# Mutating a minibinder against a HicB family antitoxin

The target was a HicB family antitoxin from a type II toxin-antitoxin system of Bacillota. Its site comprised a short strand and the neighboring helices and loops.

Target sequence: MDKYLFFAKFTVAEEGGYCISFPELEGCFSECDTIEEGMKNAKEVLELFLWGLEEDEEDIPNSMKPEDIELEKGEFLIPISVYMPIVREEMNNKTVNKNLTLPYWLNKEAMKHKINFSQILQEGLKEVLGITEKKRV

Starting minibinder, 91 residues: EIIIETDMSKEEAIEYFKELLEEARESGEAENVLLKLPGGKRLRLWYMPSRESLAIAFRSKKKRMMLNLGKYKLEEAEKKIEKIVDKAFSQ

This is the structural model for those sequences.
Amino acid sequence: MDKYLFFAKFTVAEEGGYCISFPELEGCFSECDTIEEGMKNAKEVLELFLWGLEEDEEDIPNSMKPEDIELEKGEFLIPISVYMPIVREEMNNKTVNKNLTLPYWLNKEAMKHKINFSQILQEGLKEVLGITEKKRV
Amino acid sequence: EIIIETDMSKEEAIEYFKELLEEARESGEAENVLLKLPGGKRLRLWYMPSRESLAIAFRSKKKRMMLNLGKYKLEEAEKKIEKIVDKAFSQ
């Protein structure tokens, strides 16, 4: 399935701005200070959530008709559309999956010292490949 | 994407993601790290500076949660990481 439309439910937040949820997608949340920001954030979280469902091989629920969604005082709906081929392409182009296997003792010590595995791996690869790069100050 | 199997506690995972975010923001490099925790729990952080996007996700057998953190300042993002991970683990 390549195209989806879900209604984002905007709820006025006590601290100002809005909380964003999707009635059919339990656990899919965002926030905003303005409606324009909220539309951007809702689209991003929806895209990531649906991509996560696809990667986990889970079913994506059907969207409800907007008239069937119950709204409380201070809530409103904004339709959010997603075109998944663009999302899939972006995710594939920006990530390379790496499974790491470490001796138990080494993994435990690294985690205990809160080591940034991604940074260490990159530094190690650059060293081995003879790439020199200015580190952060 | 980096996938790490680990026996981290919830608190250790929170601290790991905070440090990961600090380093990634400083370097400007994207991150996509998945922690596979005991009990079939999974916790993921996405940092995509080209989209100005930060999200954190939790997955277990019973529950899936995700929060897009957007353009929050580092301190606000770290606080929200704590809150959503705590909520996700509270079952």

All structures and binding outcomes here were predicted by computation, and none was measured in an assay. Each mutant was made from and compared with the working design, meaning the best so far. The starting binder could not be placed reliably on the target.

## The binder's N-terminus and sheet

With E1G introduced, predicted binding stayed about the same. Removing the acidic side chain from the binder's first residue left its placement as uncertain as before, and the mutation was not kept.

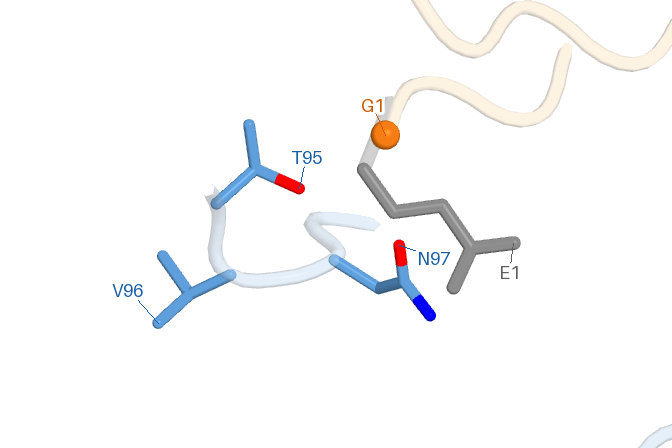
E1G near target Thr95, Val96 and Asn97, with the old side chain gray, the new one orange and target residues blue. These views use one predicted model apiece and draw its polar contacts as dashes; the text follows the consensus of the predictions, so the two can differ.

The predicted effect of R42K was essentially null. This exchange of positive side chains in binder strand 3 still gave no dependable pose, so Arg42 stayed.

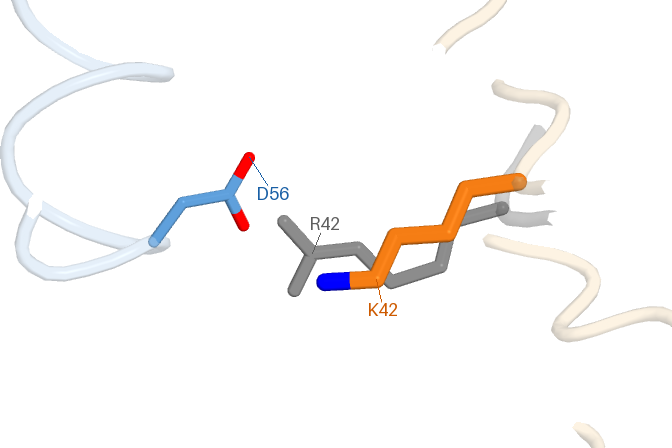
R42K beside target Asp56.

Given N68H, binding was expected to improve greatly, and this mutant became the working design. A well-defined complex appeared, with His68 in binder strand 5 pairing backbone to backbone with target Phe29 and making another backbone hydrogen bond to Ser30. Its side chain hydrogen-bonded to target Ser30 and Glu44, and lay against both as well as Asn41 and Val45. Histidine's polar ring probably combined bonding and packing in a way the smaller asparagine could not.

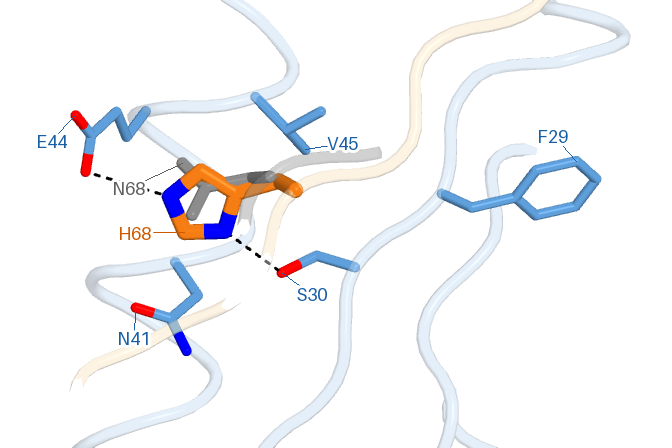
N68H among target Phe29, Ser30, Asn41, Glu44 and Val45.

## The paired strands and the adjacent target helix

When M66W was introduced, predicted binding weakened. Binder Met66, also in strand 5, had paired with the backbone of target Gly27 and Phe29 while nestling against Val45, Leu48 and Phe49. Tryptophan kept the pairing but lost Val45, suggesting that a rigid ring fitted this hydrophobic patch less well. A new backbone hydrogen bond between binder Ile3 and target Leu100 did not compensate.

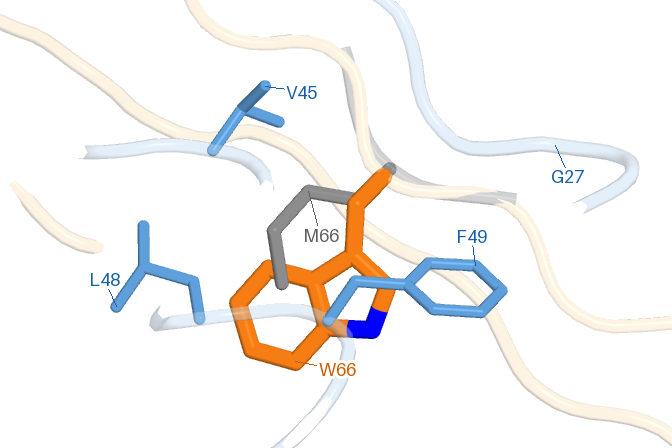
M66W with target Gly27, Val45, Leu48 and Phe49, the old binder overlaid on the new pose.

The computed effect of G70L was strongly unfavorable. Binder Gly70, in the loop after strand 5, had only grazed target Asn41, yet with leucine the binder could no longer be placed reliably. A bulky, oily group may have suited neither the polar surroundings nor the loop's shape.

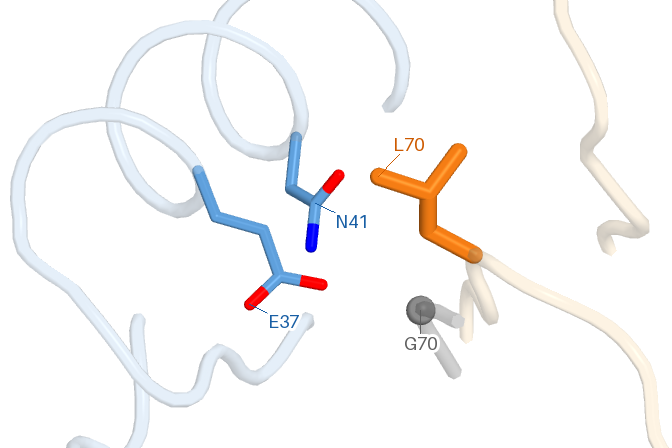
G70L near target Glu37 and Asn41.

Given H68M, expected binding fell sharply, and no convincing complex remained. Methionine can pack, but it presumably could not replace the ring's hydrogen bonds to target Ser30 and Glu44.

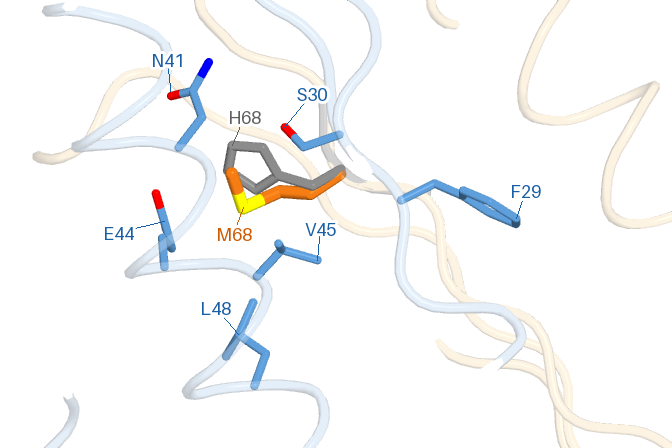
H68M overlaid on the earlier pose, with target Phe29, Ser30, Asn41, Glu44, Val45 and Leu48.

With A55W in binder strand 4, predicted binding weakened. Alanine had just brushed target Leu48, whereas tryptophan pressed against Glu44, Val45 and Leu48. The added contacts did not explain the decline, though crowding was a possibility.

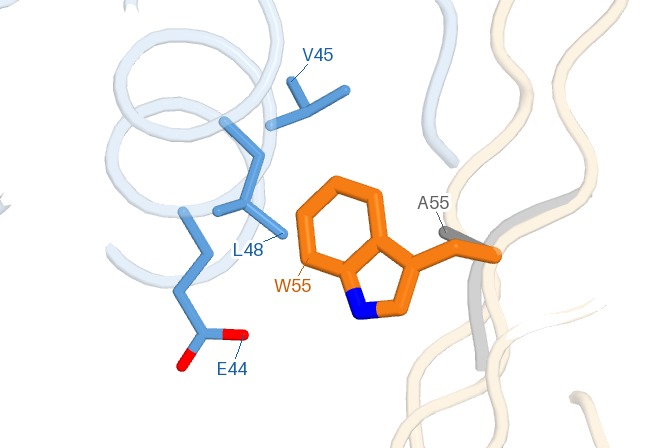
A55W with target Glu44, Val45 and Leu48, the old binder overlaid on the new pose.

M66F had a strongly unfavorable predicted effect, leaving the binder without a trustworthy pose. Both aromatic replacements had now fared worse than methionine, whose flexible chain probably adapted better to target Val45, Leu48 and Phe49.

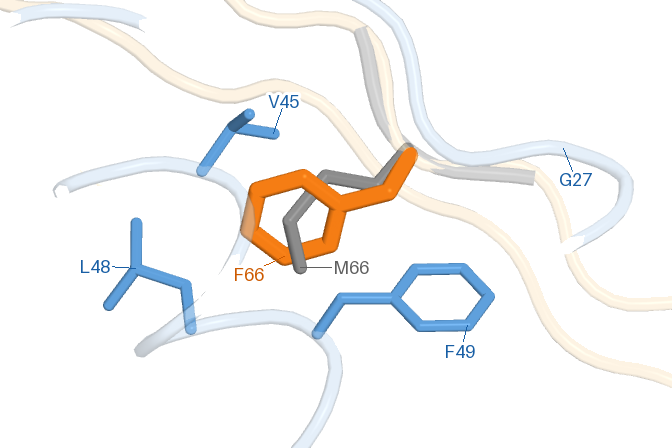
M66F overlaid on the earlier pose, with target Gly27, Val45, Leu48 and Phe49.

## The binder's loops and neighboring strands

Given Y72N, expected binding was largely unaltered. In this binder loop, asparagine preserved tyrosine's contact with target Glu37 and added a hydrogen bond to it, but binder Trp46 lost its packing against target Leu48 and Met91. The changes may have offset each other, and Tyr72 stayed.

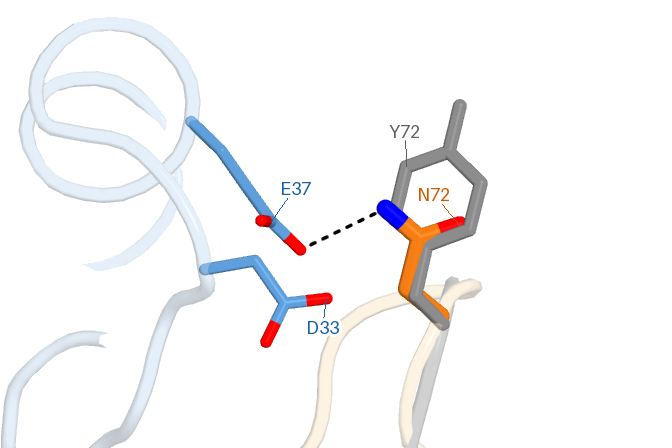
Y72N with target Asp33 and Glu37, the old binder overlaid on the new pose.

When R51N + H68S was introduced, predicted binding weakened greatly. Binder Ser68 retained the backbone hydrogen bonds but lost the side-chain bonds to target Ser30 and Glu44, and packed only against Val45. Binder loop position 51 made glancing contacts before and after, while Trp46 parted from target Met91. Losing histidine was the likelier cause, although the pair did not isolate it.

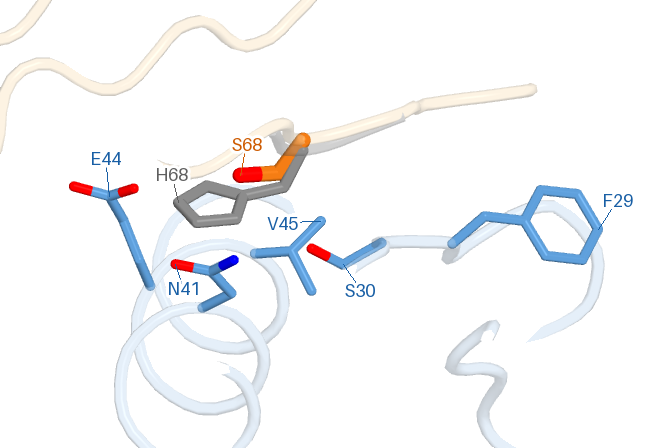
H68S with target Phe29, Ser30, Asn41, Glu44 and Val45, the old binder overlaid on the new pose.

The modelled effect of A30R was favorable, and it joined N68H in the working design. Alanine in this binder loop had made no consistent contact. Arginine only skimmed target Met91, while binder Trp46 lost its packing on that residue, so the contacts offered no clear explanation.

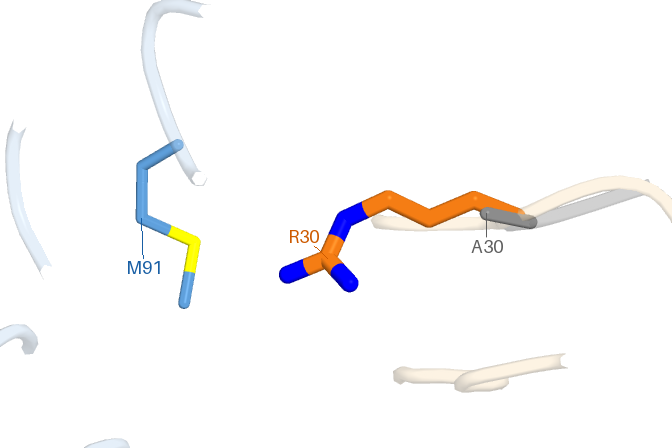
A30R near target Met91, the old binder overlaid on the new pose.

Given I3W + E15H, expected binding hardly changed, and neither mutation was kept. In binder strand 1, Ile3 had touched target Asn99 and paired with the Leu100 backbone, whereas tryptophan merely grazed Asn97. In helix 1, binder His15 lost glutamate's faint contact with target Lys114. Links from binder Glu1 to target Asn97 and binder Arg59 to target Asp56 also vanished, suggesting that these contacts contributed little.

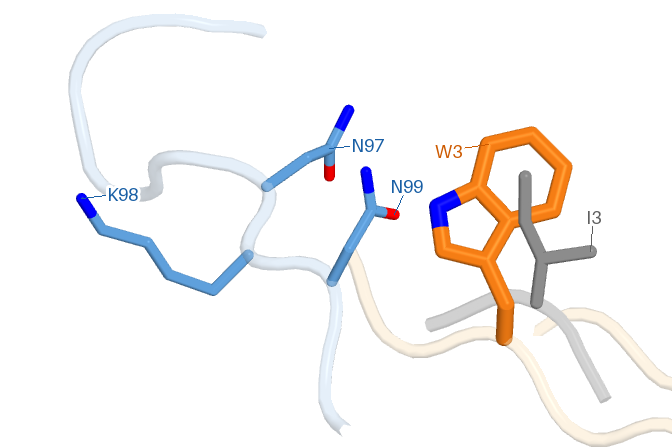
I3W near target Asn97, Lys98 and Asn99.

With R44P, predicted binding dropped steeply and the binder's placement became uncertain. Binder Arg44 had rested against target Trp51. Proline removed that long side chain and, lacking a backbone NH, may also have disrupted strand 3.

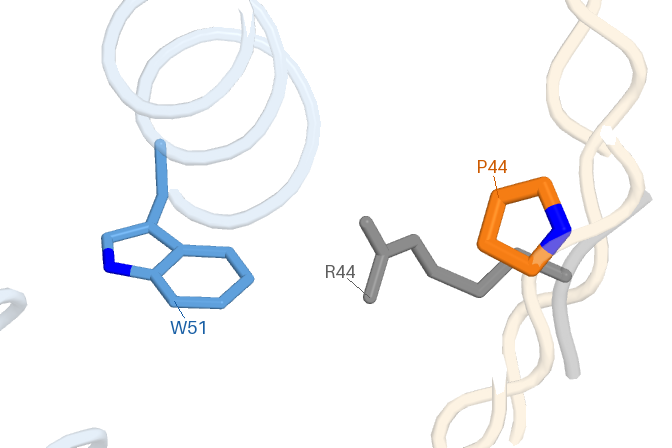
R44P beside target Trp51.

The predicted effect of I3V + G70S was favorable, and both mutations entered the working design. The pose shifted: binder Val3 made no lasting contact, and Glu1 and Ile2 let go of target Asn97 and Ser118, respectively. Binder Ser70 now hydrogen-bonded to target Glu37 and Asn41. A small hydroxyl group plausibly suited this polar spot where leucine had not, but neither mutation was tested alone.

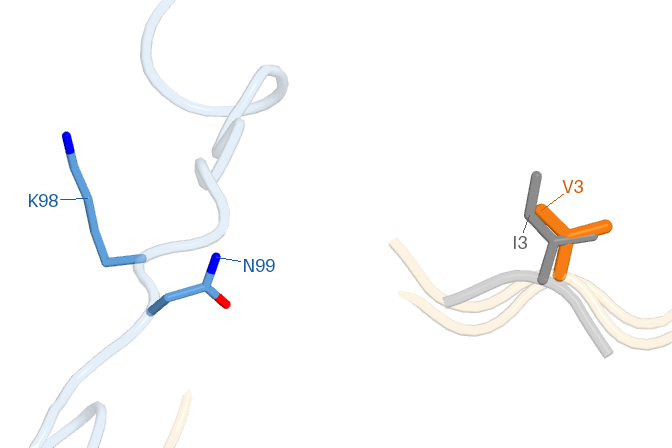
I3V near target Lys98 and Asn99.

## In and around binder strand 5

Given K71V, expected binding was diminished. Binder Lys71 had lightly touched target Glu37, a contact valine lacked. In the altered pose, binder Arg51 traded target Lys40 and Asn41 for packing on Glu44 and salt bridges to Glu47 and Glu90, while binder Met48 lost target Glu44. The cost may have come from this rearrangement or from removing a positive charge near an acidic residue.

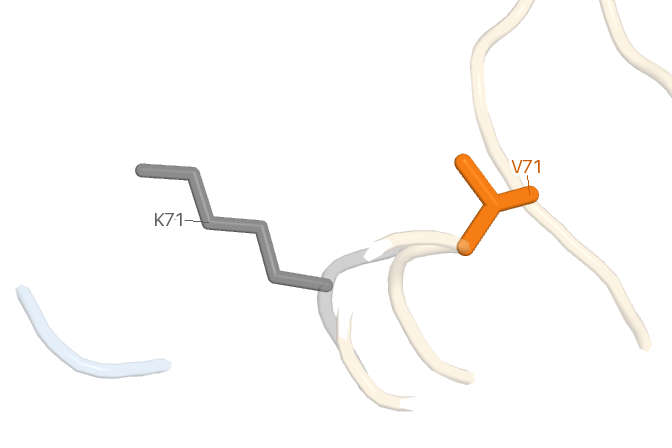
K71V with the old binder overlaid on the new pose and no target residue close enough to draw.

When L69K was introduced, predicted binding stayed about the same, so binder Leu69 remained. Both side chains lay against target Glu31, and lysine formed no salt bridge with it. The pose moved and binder His68 gained a backbone hydrogen bond with target Glu31, without evident benefit.

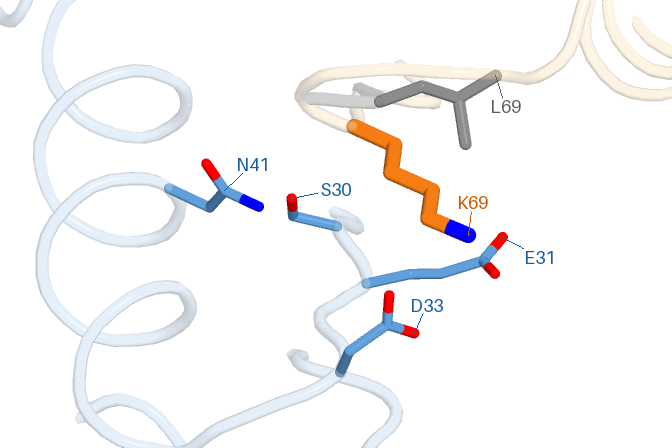
L69K with target Ser30, Glu31, Asp33 and Asn41.

R51E had an unfavorable computed effect. In the working design, binder Arg51 now leaned on target Lys40, hydrogen-bonded to Asn41 and formed a salt bridge with Glu44. Glutamate instead put a negative charge beside target Glu44, probably turning attraction into repulsion. The binder also moved, separating its Arg44 from target Trp51.

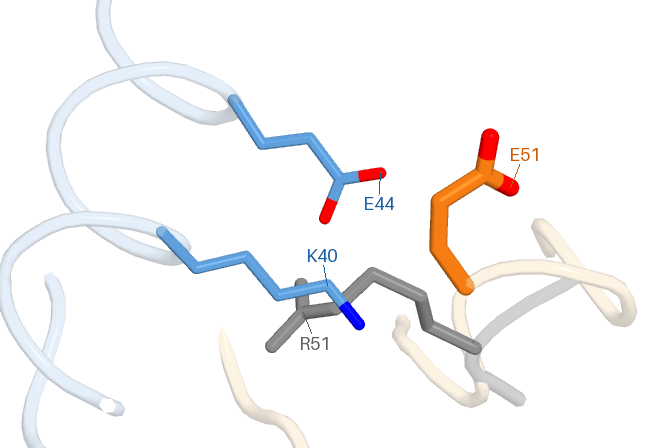
R51E with target Lys40 and Glu44, the old binder overlaid on the new pose.

Given H68F, expected binding was greatly diminished. Phenylalanine kept the backbone bonds and most of the packing, but its ring could not hydrogen-bond to target Ser30 or Glu44. As the pose changed, binder Arg44 and Met48 lost their packing while Glu1 and Ile2 gained contacts. A ring alone was apparently not enough.

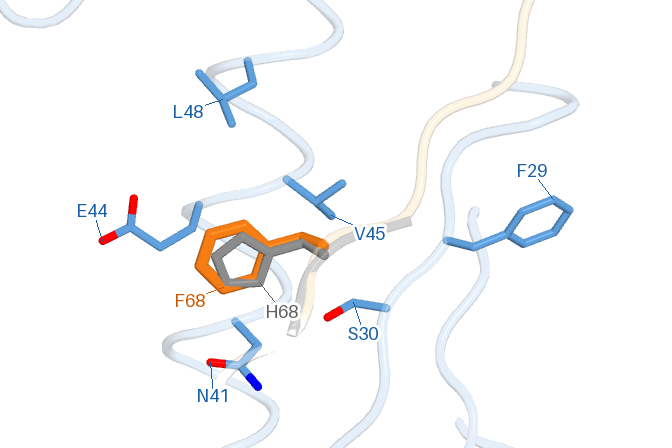
H68F with target Phe29, Ser30, Asn41, Glu44, Val45 and Leu48, the old binder overlaid on the new pose.

With L67R, predicted binding weakened greatly. Arginine, like leucine, lay against target Phe29, and the repositioned binder gained contacts from its N-terminus to target Asn97 and Ser118. These contacts did not account for the loss, although partly burying a charge may have been costly.

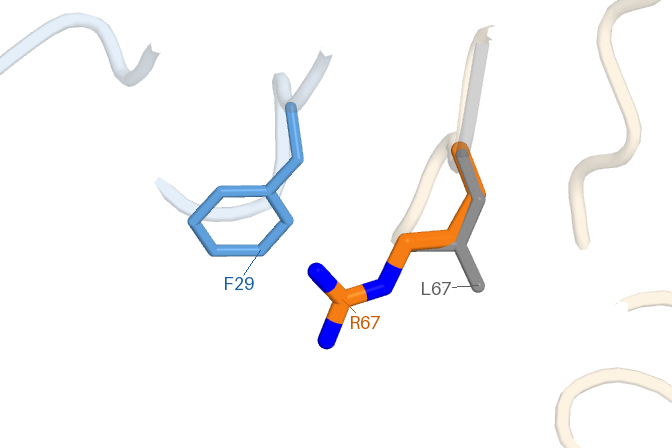
L67R beside target Phe29, the old binder overlaid on the new pose.

## The whole interface

The best design overall carried I3V + A30R + N68H + G70S. It had a confidently modelled interface and was predicted to bind far better than the starting binder.

Final sequence: EIVIETDMSKEEAIEYFKELLEEARESGERENVLLKLPGGKRLRLWYMPSRESLAIAFRSKKKRMMLHLSKYKLEEAEKKIEKIVDKAFSQ

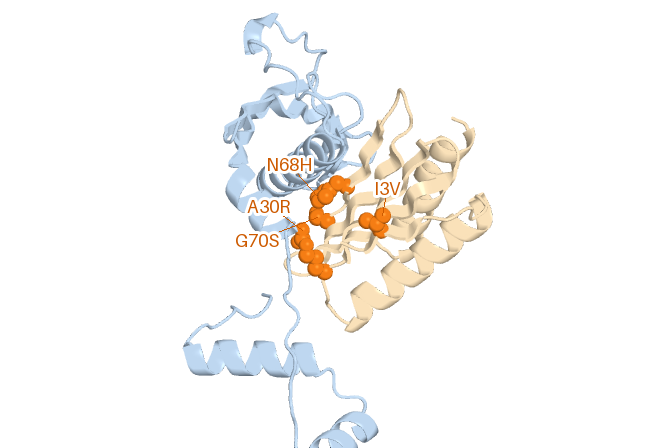
The final complex, with the target pale blue, the binder pale orange and side chains that differ from the start as orange spheres.

The predictions favored a binder strand paired with the backbone of target Gly27 and Phe29. Along it, they preferred flexible methionine at 66 against target Val45, Leu48 and Phe49, hydrophobic leucine at 67 against target Phe29, and above all histidine at 68, hydrogen-bonding to target Ser30 and Glu44. Just beyond, a small residue suited binder position 70, where serine reached target Glu37 and Asn41.

Around this core, the predictions favored keeping binder Arg44 against target Trp51, and positive side chains at binder positions 51 and 71 near target Glu44 and Glu37. Binder Arg30 helped for unclear reasons. The final model also showed binder Trp46 and Met48 covering target Leu48, and binder Arg42, Arg59 and Arg64 engaging the acidic patch of target Asp56 and Glu58, though their individual contributions were not established.

The changes to avoid, by these predictions, were replacing binder His68, placing aromatics at 66, adding hydrophobic bulk at 55 or 70, and introducing proline at 44, glutamate at 51, arginine at 67 or valine at 71.